Scientist: How does a binder grip a helical surface where charged glutamates lie among oily side chains? That is the problem at this site on a bacterial DUF892 family protein.

The target is: MNPQRPPLDQVAAEIALLSRELSFTGTLLYEGLEKPMNALKAGRAPRALGLADQVKEAESLRGSAAEILGELRLKSADFAQYGRDFSAPDFPELLHMAERECAFWQAFCERSQILLKKLALIADLEKLSPLGRAPIQDAWDEVRALAAAAEAKSE

The starting nanobody is: QVQLVETGGGLVQAGGSLRLSCAASGSISRILAMGWFRQAPGKEREFVATIRWVSGRTYYADSVKGRFTISRDNGKNMVYLQMHSLKPEDTAIYYCAAAKIAARKDPDDFDYWGQGTQVTVSS

Modelled complex:
Amino acid sequence: MNPQRPPLDQVAAEIALLSRELSFTGTLLYEGLEKPMNALKAGRAPRALGLADQVKEAESLRGSAAEILGELRLKSADFAQYGRDFSAPDFPELLHMAERECAFWQAFCERSQILLKKLALIADLEKLSPLGRAPIQDAWDEVRALAAAAEAKSE
Amino acid sequence: QVQLVETGGGLVQAGGSLRLSCAASGSISRILAMGWFRQAPGKEREFVATIRWVSGRTYYADSVKGRFTISRDNGKNMVYLQMHSLKPEDTAIYYCAAAKIAARKDPDDFDYWGQGTQVTVSS
Repeated sequence: MNPQRPPLDQVAAEIALLSRELSFTGTLLYEGLEKPMNALKAGRAPRALGLADQVKEAESLRGSAAEILGELRLKSADFAQYGRDFSAPDFPELLHMAERECAFWQAFCERSQILLKKLALIADLEKLSPLGRAPIQDAWDEVRALAAAAEAKSE
Repeated sequence: QVQLVETGGGLVQAGGSLRLSCAASGSISRILAMGWFRQAPGKEREFVATIRWVSGRTYYADSVKGRFTISRDNGKNMVYLQMHSLKPEDTAIYYCAAAKIAARKDPDDFDYWGQGTQVTVSS
């Protein structure tokens, strides 16, 4: 058995793979929120569009994103601890990128949870008035603002 | 609709090795995890191993850790279970499963199931 710690590049690759999984899962969650929000904006009734099932699926995806985020945070903490012992030239940037990503997905999961709780409350309604839709739209706008900010930062 | 087909089961002597394969087809673009479960006669389904499709992260039941290895072939949508040091208590029907979430070990998190392949380990 090899007594050595895993190489720093191996840990960084594991972080990159978890980051990719989180981004993939988060994209599925975003699409799962966007589809019913577009239908509600177009005047579709919550019950008629099957909103209860869509909310349940999106809640499962949010839970998965939160779990992957937890795994990414643990691995990033290992990376930060081990990386202090290494002279890797890209270590500070990789750690900074991982920390920024964790902060983004934390906020995304939190705002998505707020929206999903509101959608769950109206999921079985046969009609949704513009007044009843307004707070749901506000919560969706908060999620969209995060996505827009992330796109701008990717430059 | 996802279809899962297991192959590679059979009879093997205690201490022997066997490799199970699972081919996935259909609407697989949203699969986030695949895994193996097993069921001996009269027992509940038991978690064996899971691999997360995007990250490659793996999870194993304590009873198989160090003896079994789960792996994937991204190009062929295949998942494998390499089994070494087989024991009579590994005798079971082995089921391939796939999940639309980042599942770990809970069978209720898996959405699609194969029909199973028999593994029999003789003394």

Colleague: It has to cover nonpolar surface without leaving buried charges unpaired. All the structures and binding effects here are model predictions, and experiments might show something different. Numbering is sequential along each chain, with no antibody scheme.

At the start, binder Arg52 forms salt bridges with target Glu21 and Glu71, and binder Arg104 with target Glu67 and Glu71. Binder Leu32 and Val54 rest against target Phe24. Each step mutates the template, meaning the best nanobody so far.

Scientist: What comes of Ser29Asp + Arg52Tyr, in CDR1 and CDR2?

Colleague: A large predicted loss, so the template stays. Binder Ser29 only grazes target Phe24, whereas tyrosine at 52 removes the charge that pairs with target Glu21 and Glu71. That is a plausible cause, but the mutations come together and the model cannot place the mutant reliably.

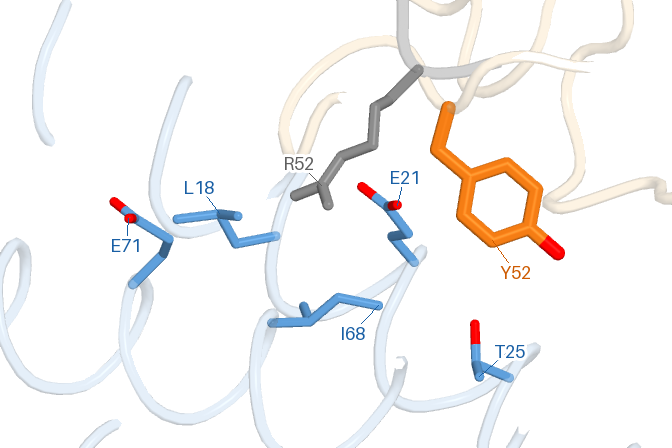
Arg52Tyr is shown near target Glu21 and Glu71, with the old side chain gray, the new one orange and target residues blue. Here and below, any dashes link polar atoms that lie close in one sampled model; the text goes by what most predictions agree on, which may be fewer bonds.

Scientist: And Tyr59Arg + Ala102Asp, in CDR2 and CDR3?

Colleague: That pair is expected to hurt badly. Binder Tyr59 hydrogen-bonds to target Glu71, while binder Ala102 lies against target Ser64 and Ile68, its backbone bonding to that serine. No dependable complex emerges for the mutant. Aspartate may be unwelcome beside target Ile68 and Glu67, though either mutation could be responsible.

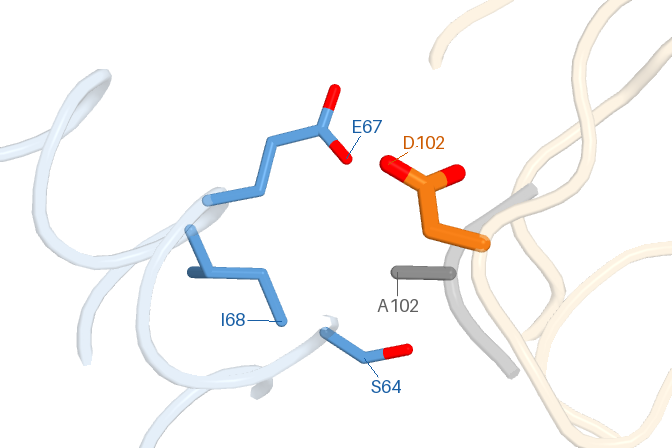
Ala102Asp is shown with target Ser64, Glu67 and Ile68.

Scientist: What about Arg30Ile alone, in CDR1?

Colleague: It is far less likely to bind, by the model. The arginine only brushes target Leu28 and Glu31, and the mutant's placement is uncertain, so the contacts do not explain a loss this large.

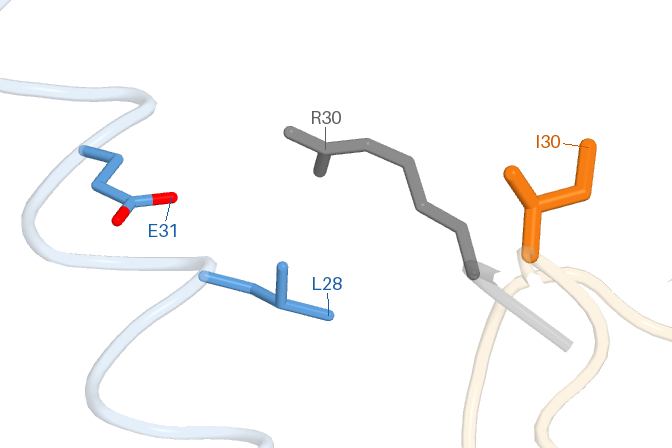
Arg30Ile is shown with target Leu28 and Glu31.

Scientist: How does Arg57Thr, in CDR2, fare?

Colleague: Predicted binding is about level, and the template keeps arginine. It skims target Glu14, Leu18 and Glu71, while threonine skims only the leucine, so there seems little to lose here.

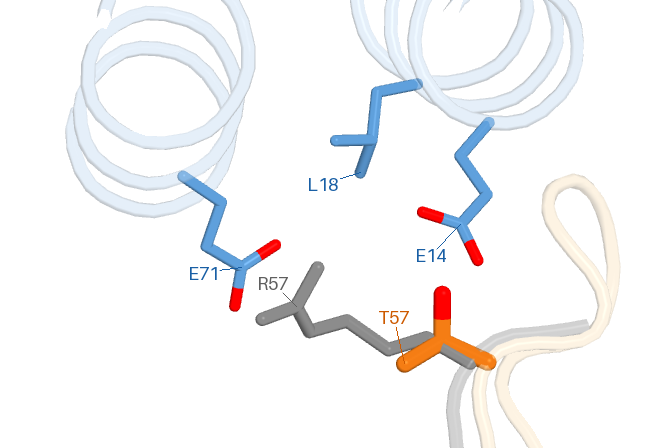
Arg57Thr is shown with target Glu14, Leu18 and Glu71.

Scientist: What if the step is Arg30Gln + Ile101Leu, in CDR1 and CDR3?

Colleague: The predicted loss is large, with no trustworthy binding geometry. In the template, binder Ile101 leans on target Ser60, and leucine would branch differently there. Replacing binder Arg30 is already costly with isoleucine, so the leucine cannot be singled out.

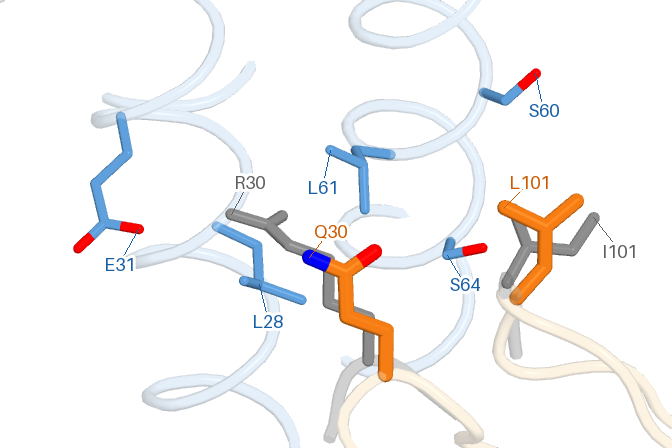
Arg30Gln + Ile101Leu is shown with target Leu28, Glu31, Ser60, Leu61 and Ser64.

Scientist: And Ser55Val, in CDR2?

Colleague: It is expected to hurt greatly. The serine nestles against target Leu17 and Glu21 and hydrogen-bonds to that glutamate. Valine is bulkier and has no hydroxyl, which could leave the carboxylate short of a partner, but there is no reliable mutant structure to confirm it.

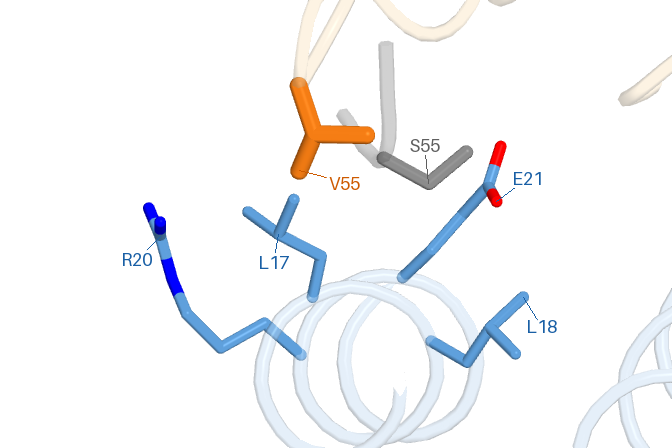
Ser55Val is shown with target Leu17, Leu18, Arg20 and Glu21.

Scientist: What does Val54Ile do, next door?

Colleague: It brings a large predicted gain and becomes the template. Like valine, isoleucine lies against target Arg20, Glu21 and Phe24. Its extra carbon probably fills the space better between the aromatic ring and the nonpolar stems of the charged residues.

Other contacts shift too. Binder Ser55 gains a backbone hydrogen bond to target Glu21 but leaves target Leu17. Binder Ile101 now meets target Leu61 and Ser64, while binder Ala102 stops packing against that serine.

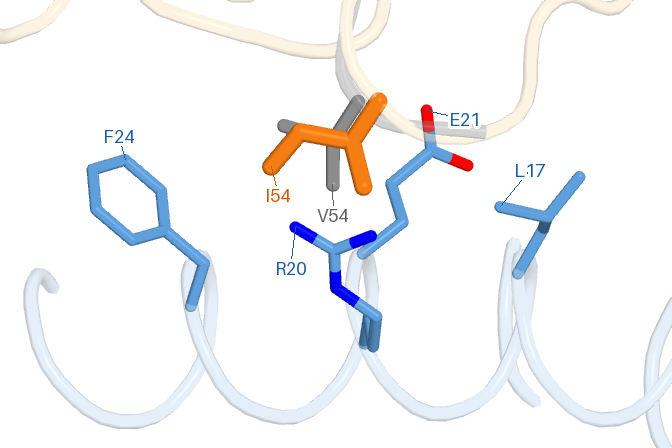
Val54Ile is shown with target Arg20, Glu21 and Phe24.

Scientist: On that template, what about Arg57Trp?

Colleague: The model makes it much less likely to bind. Binder Arg57 now lies along target Leu18 and Glu71, with a salt bridge to the latter. Tryptophan touches both and also target Lys75, but cannot pair charges. Touching more of the target apparently does not make a rigid ring a good fit.

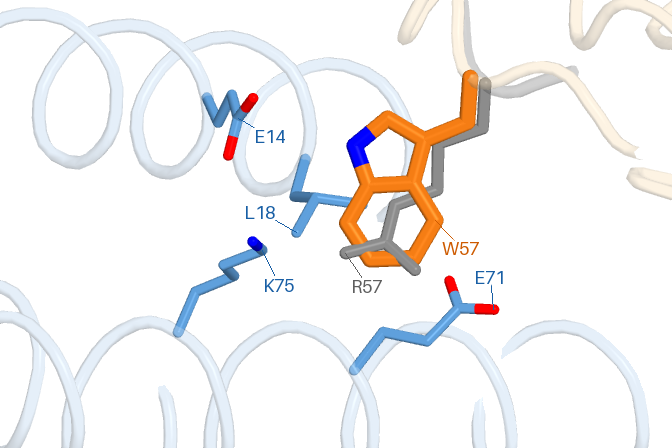
Arg57Trp is shown with target Leu18, Glu71 and Lys75.

Scientist: And Arg57Tyr?

Colleague: Another large predicted loss. Tyrosine gives up arginine's packing and salt bridge, and scarcely reaches target Glu14 and Lys75. Binder Ser55 also loses its backbone bond to target Glu21, and binder Ile101 its hold on target Leu61 and Ser64, suggesting that the ring disturbs how the nanobody sits.

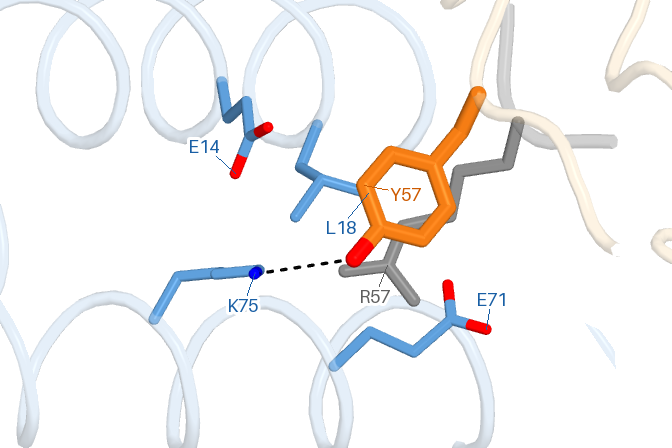
Arg57Tyr is shown with target Glu14, Leu18, Glu71 and Lys75.

Scientist: What happens with Ser29Phe + Ala102Val?

Colleague: The pair is expected to help, and both mutations join Ile54 in the template. Binder position 29 still only grazes target Phe24. At binder position 102, alanine touches target Glu21 and Ile68, whereas valine fits against target Ser64, Glu67 and Ile68, keeping the backbone bond to the serine.

That packing may outweigh the loss of binder Tyr59's bond to target Glu71 and binder Ile101's contacts with target Leu61 and Ser64. Still, neither mutation appears alone, so the credit belongs to the pair.

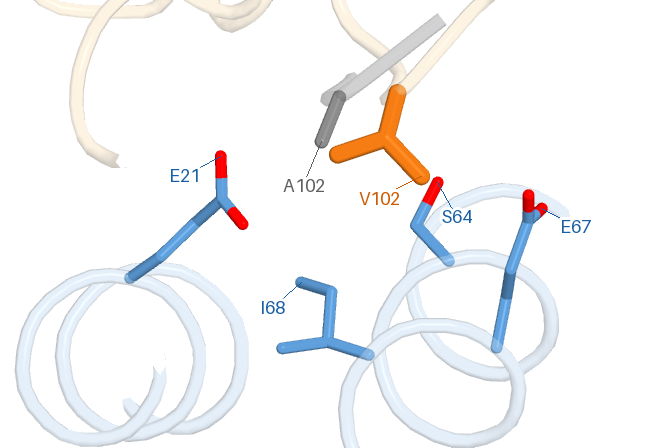
Ala102Val is shown with target Glu21, Ser64, Glu67 and Ile68.

Scientist: How about Ser55Ala + Lys100Glu, in CDR2 and CDR3?

Colleague: That is a predicted loss. Alanine keeps the backbone bond to target Glu21 but lacks the hydroxyl's bond. Binder Lys100 forms a salt bridge with target Glu57, and glutamate puts a like charge there instead. Either change could account for the result.

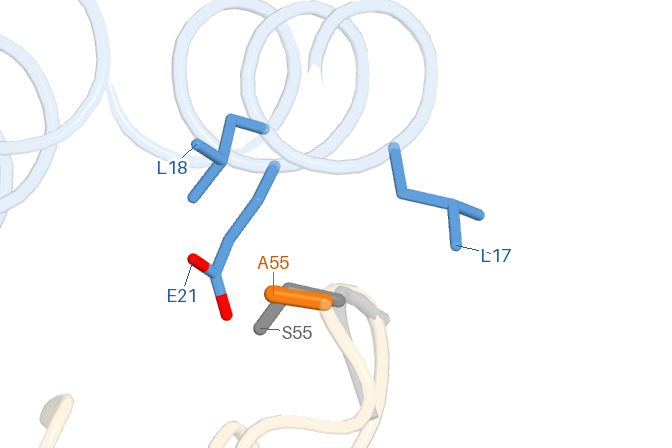
Ser55Ala is shown with target Leu17, Leu18 and Glu21.

Scientist: What does Ile54Tyr give?

Colleague: A design less likely to bind, by the model. Tyrosine keeps contact with target Glu21 and Phe24 but loses target Arg20, and binder Ser55's backbone bond disappears. The space seems to suit a compact aliphatic group better than a long ring.

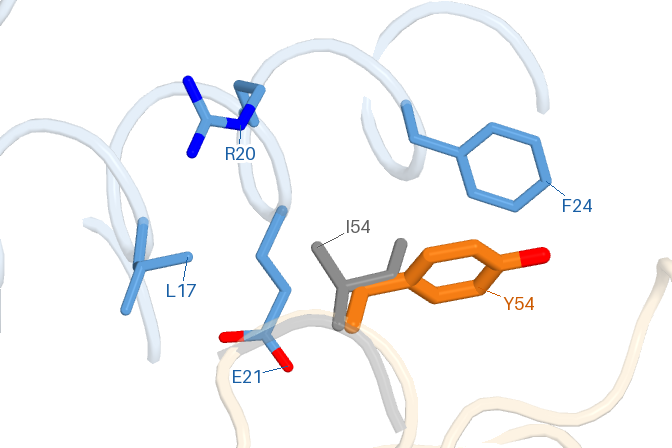
Ile54Tyr is shown with target Arg20, Glu21 and Phe24.

Scientist: And Ile54Tyr + Arg57Asn?

Colleague: Together they are expected to hurt severely. The tyrosine's losses recur, and asparagine gives up the salt bridge to target Glu71 while hardly reaching target Leu18. Since tyrosine alone costs less, the short polar asparagine appears to add harm in this setting.

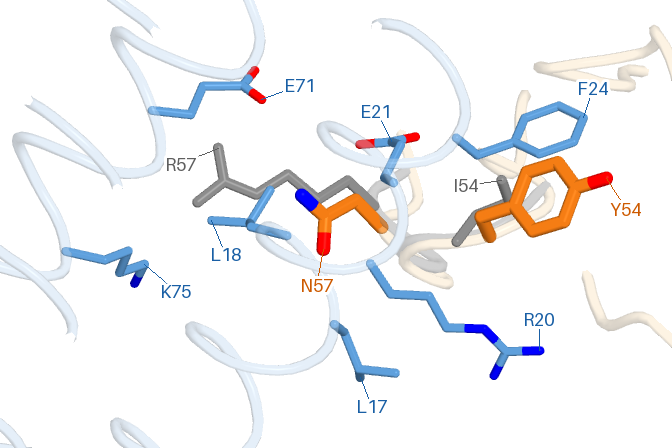
Ile54Tyr + Arg57Asn is shown with target Leu18, Arg20, Glu21, Phe24 and Glu71.

Scientist: Where does Ser55Met lead?

Colleague: To a predicted loss. Methionine spreads over target Leu17, Leu18 and Glu21 without serine's hydrogen bonds, and binder Arg57 loses its packing against target Leu18 and Glu71. Nonpolar contact seems a poor trade for bonding to the glutamate.

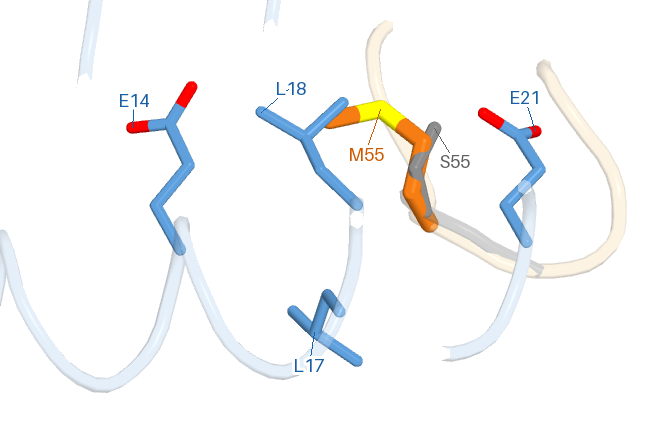
Ser55Met is shown with target Leu17, Leu18 and Glu21.

Scientist: What about Ile54Trp + Val102Phe?

Colleague: Binding becomes far less likely, by the model, which finds no convincing arrangement. The template's branched side chains already fit against target Phe24 and Ile68, respectively. Large rings may crowd those spots, although their separate effects are unknown.

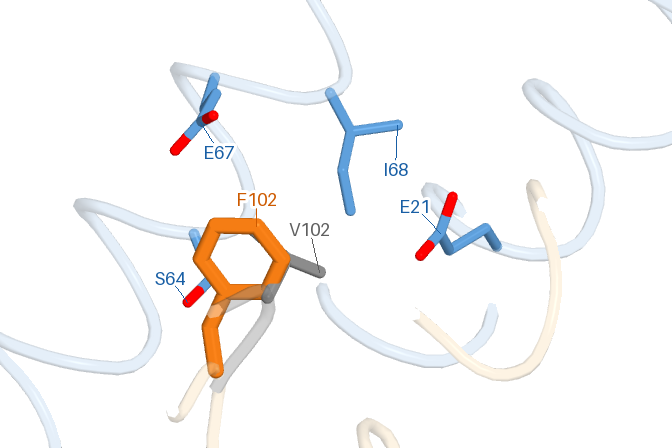
Val102Phe is shown with target Ser64, Glu67 and Ile68.

Scientist: And Arg52Trp + Ser55Tyr?

Colleague: This step carries a heavy predicted loss, and the mutant's contacts cannot be read with confidence. It replaces both the arginine that bridges target Glu21 and Glu71 and the serine that bonds to target Glu21. Lost charge and added bulk could each disrupt that polar network.

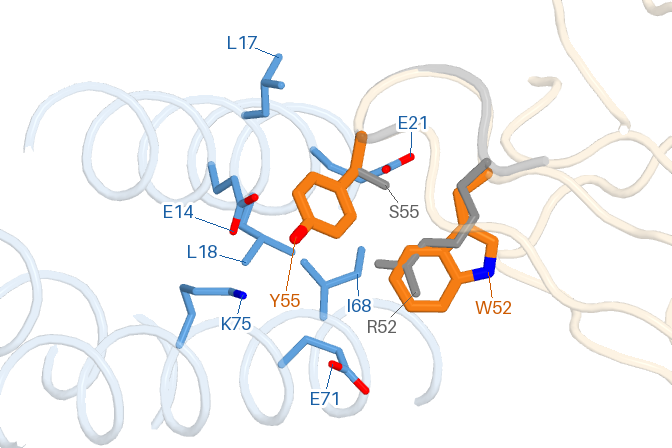
Arg52Trp + Ser55Tyr is shown with target Leu17, Leu18, Glu21, Ile68 and Glu71.

Scientist: How does Arg57Ile compare?

Colleague: It is expected to make little difference, so the template stays. Isoleucine only brushes target Leu18 and forfeits the salt bridge to target Glu71. Binder Ser55's backbone bond and binder Val102's contact with target Glu67 go too. Removing arginine's like charge near target Lys75 may compensate, but the contacts do not fully explain why isoleucine is tolerated when asparagine seems not to be.

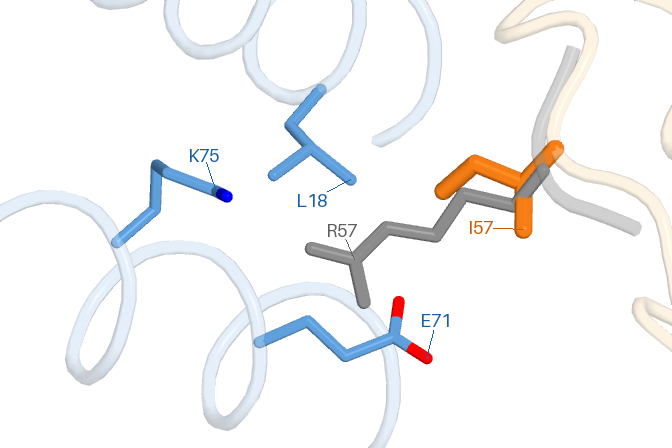
Arg57Ile is shown with target Leu18, Glu71 and Lys75.

Scientist: Which design comes out best overall?

Colleague: The one carrying Ser29Phe + Val54Ile + Ala102Val. By the model, it is far more likely to bind than the start, and its interface is confidently predicted.

Its sequence is: QVQLVETGGGLVQAGGSLRLSCAASGSIFRILAMGWFRQAPGKEREFVATIRWISGRTYYADSVKGRFTISRDNGKNMVYLQMHSLKPEDTAIYYCAAAKIVARKDPDDFDYWGQGTQVTVSS

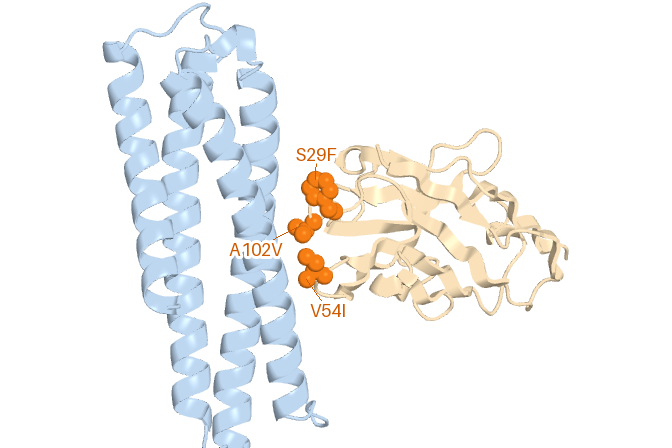
The whole final complex is shown with the target pale blue, the binder pale orange and the side chains of Ser29Phe + Val54Ile + Ala102Val as orange spheres.

Scientist: So what does this target want from a binder?

Colleague: The predictions favor positive charges facing its glutamates: binder Arg52 at target Glu21 and Glu71, binder Arg104 at target Glu67 and Glu71, and binder Arg30 and Lys100, which both pair with target Glu57 in the final complex.

They also favor moderately sized aliphatic side chains. The clearest case is binder Ile54, which joins binder Leu32 on target Phe24. Binder Ile101 covers target Ser60, and binder Val102, favored together with Phe29, covers target Ser64, Glu67 and Ile68. At binder position 55, they prefer a small serine that hydrogen-bonds to target Glu21. Binder position 57 accepts arginine, threonine or isoleucine on the templates where they appear, so its salt bridge looks dispensable.

On the binder, the predictions argue against aromatic rings at 54 or 57, larger nonpolar groups at 55, and replacing Arg30. Less certainly, because the evidence comes from paired mutations, they disfavor rings at 52 or 102 and acidic side chains at 100 or 102.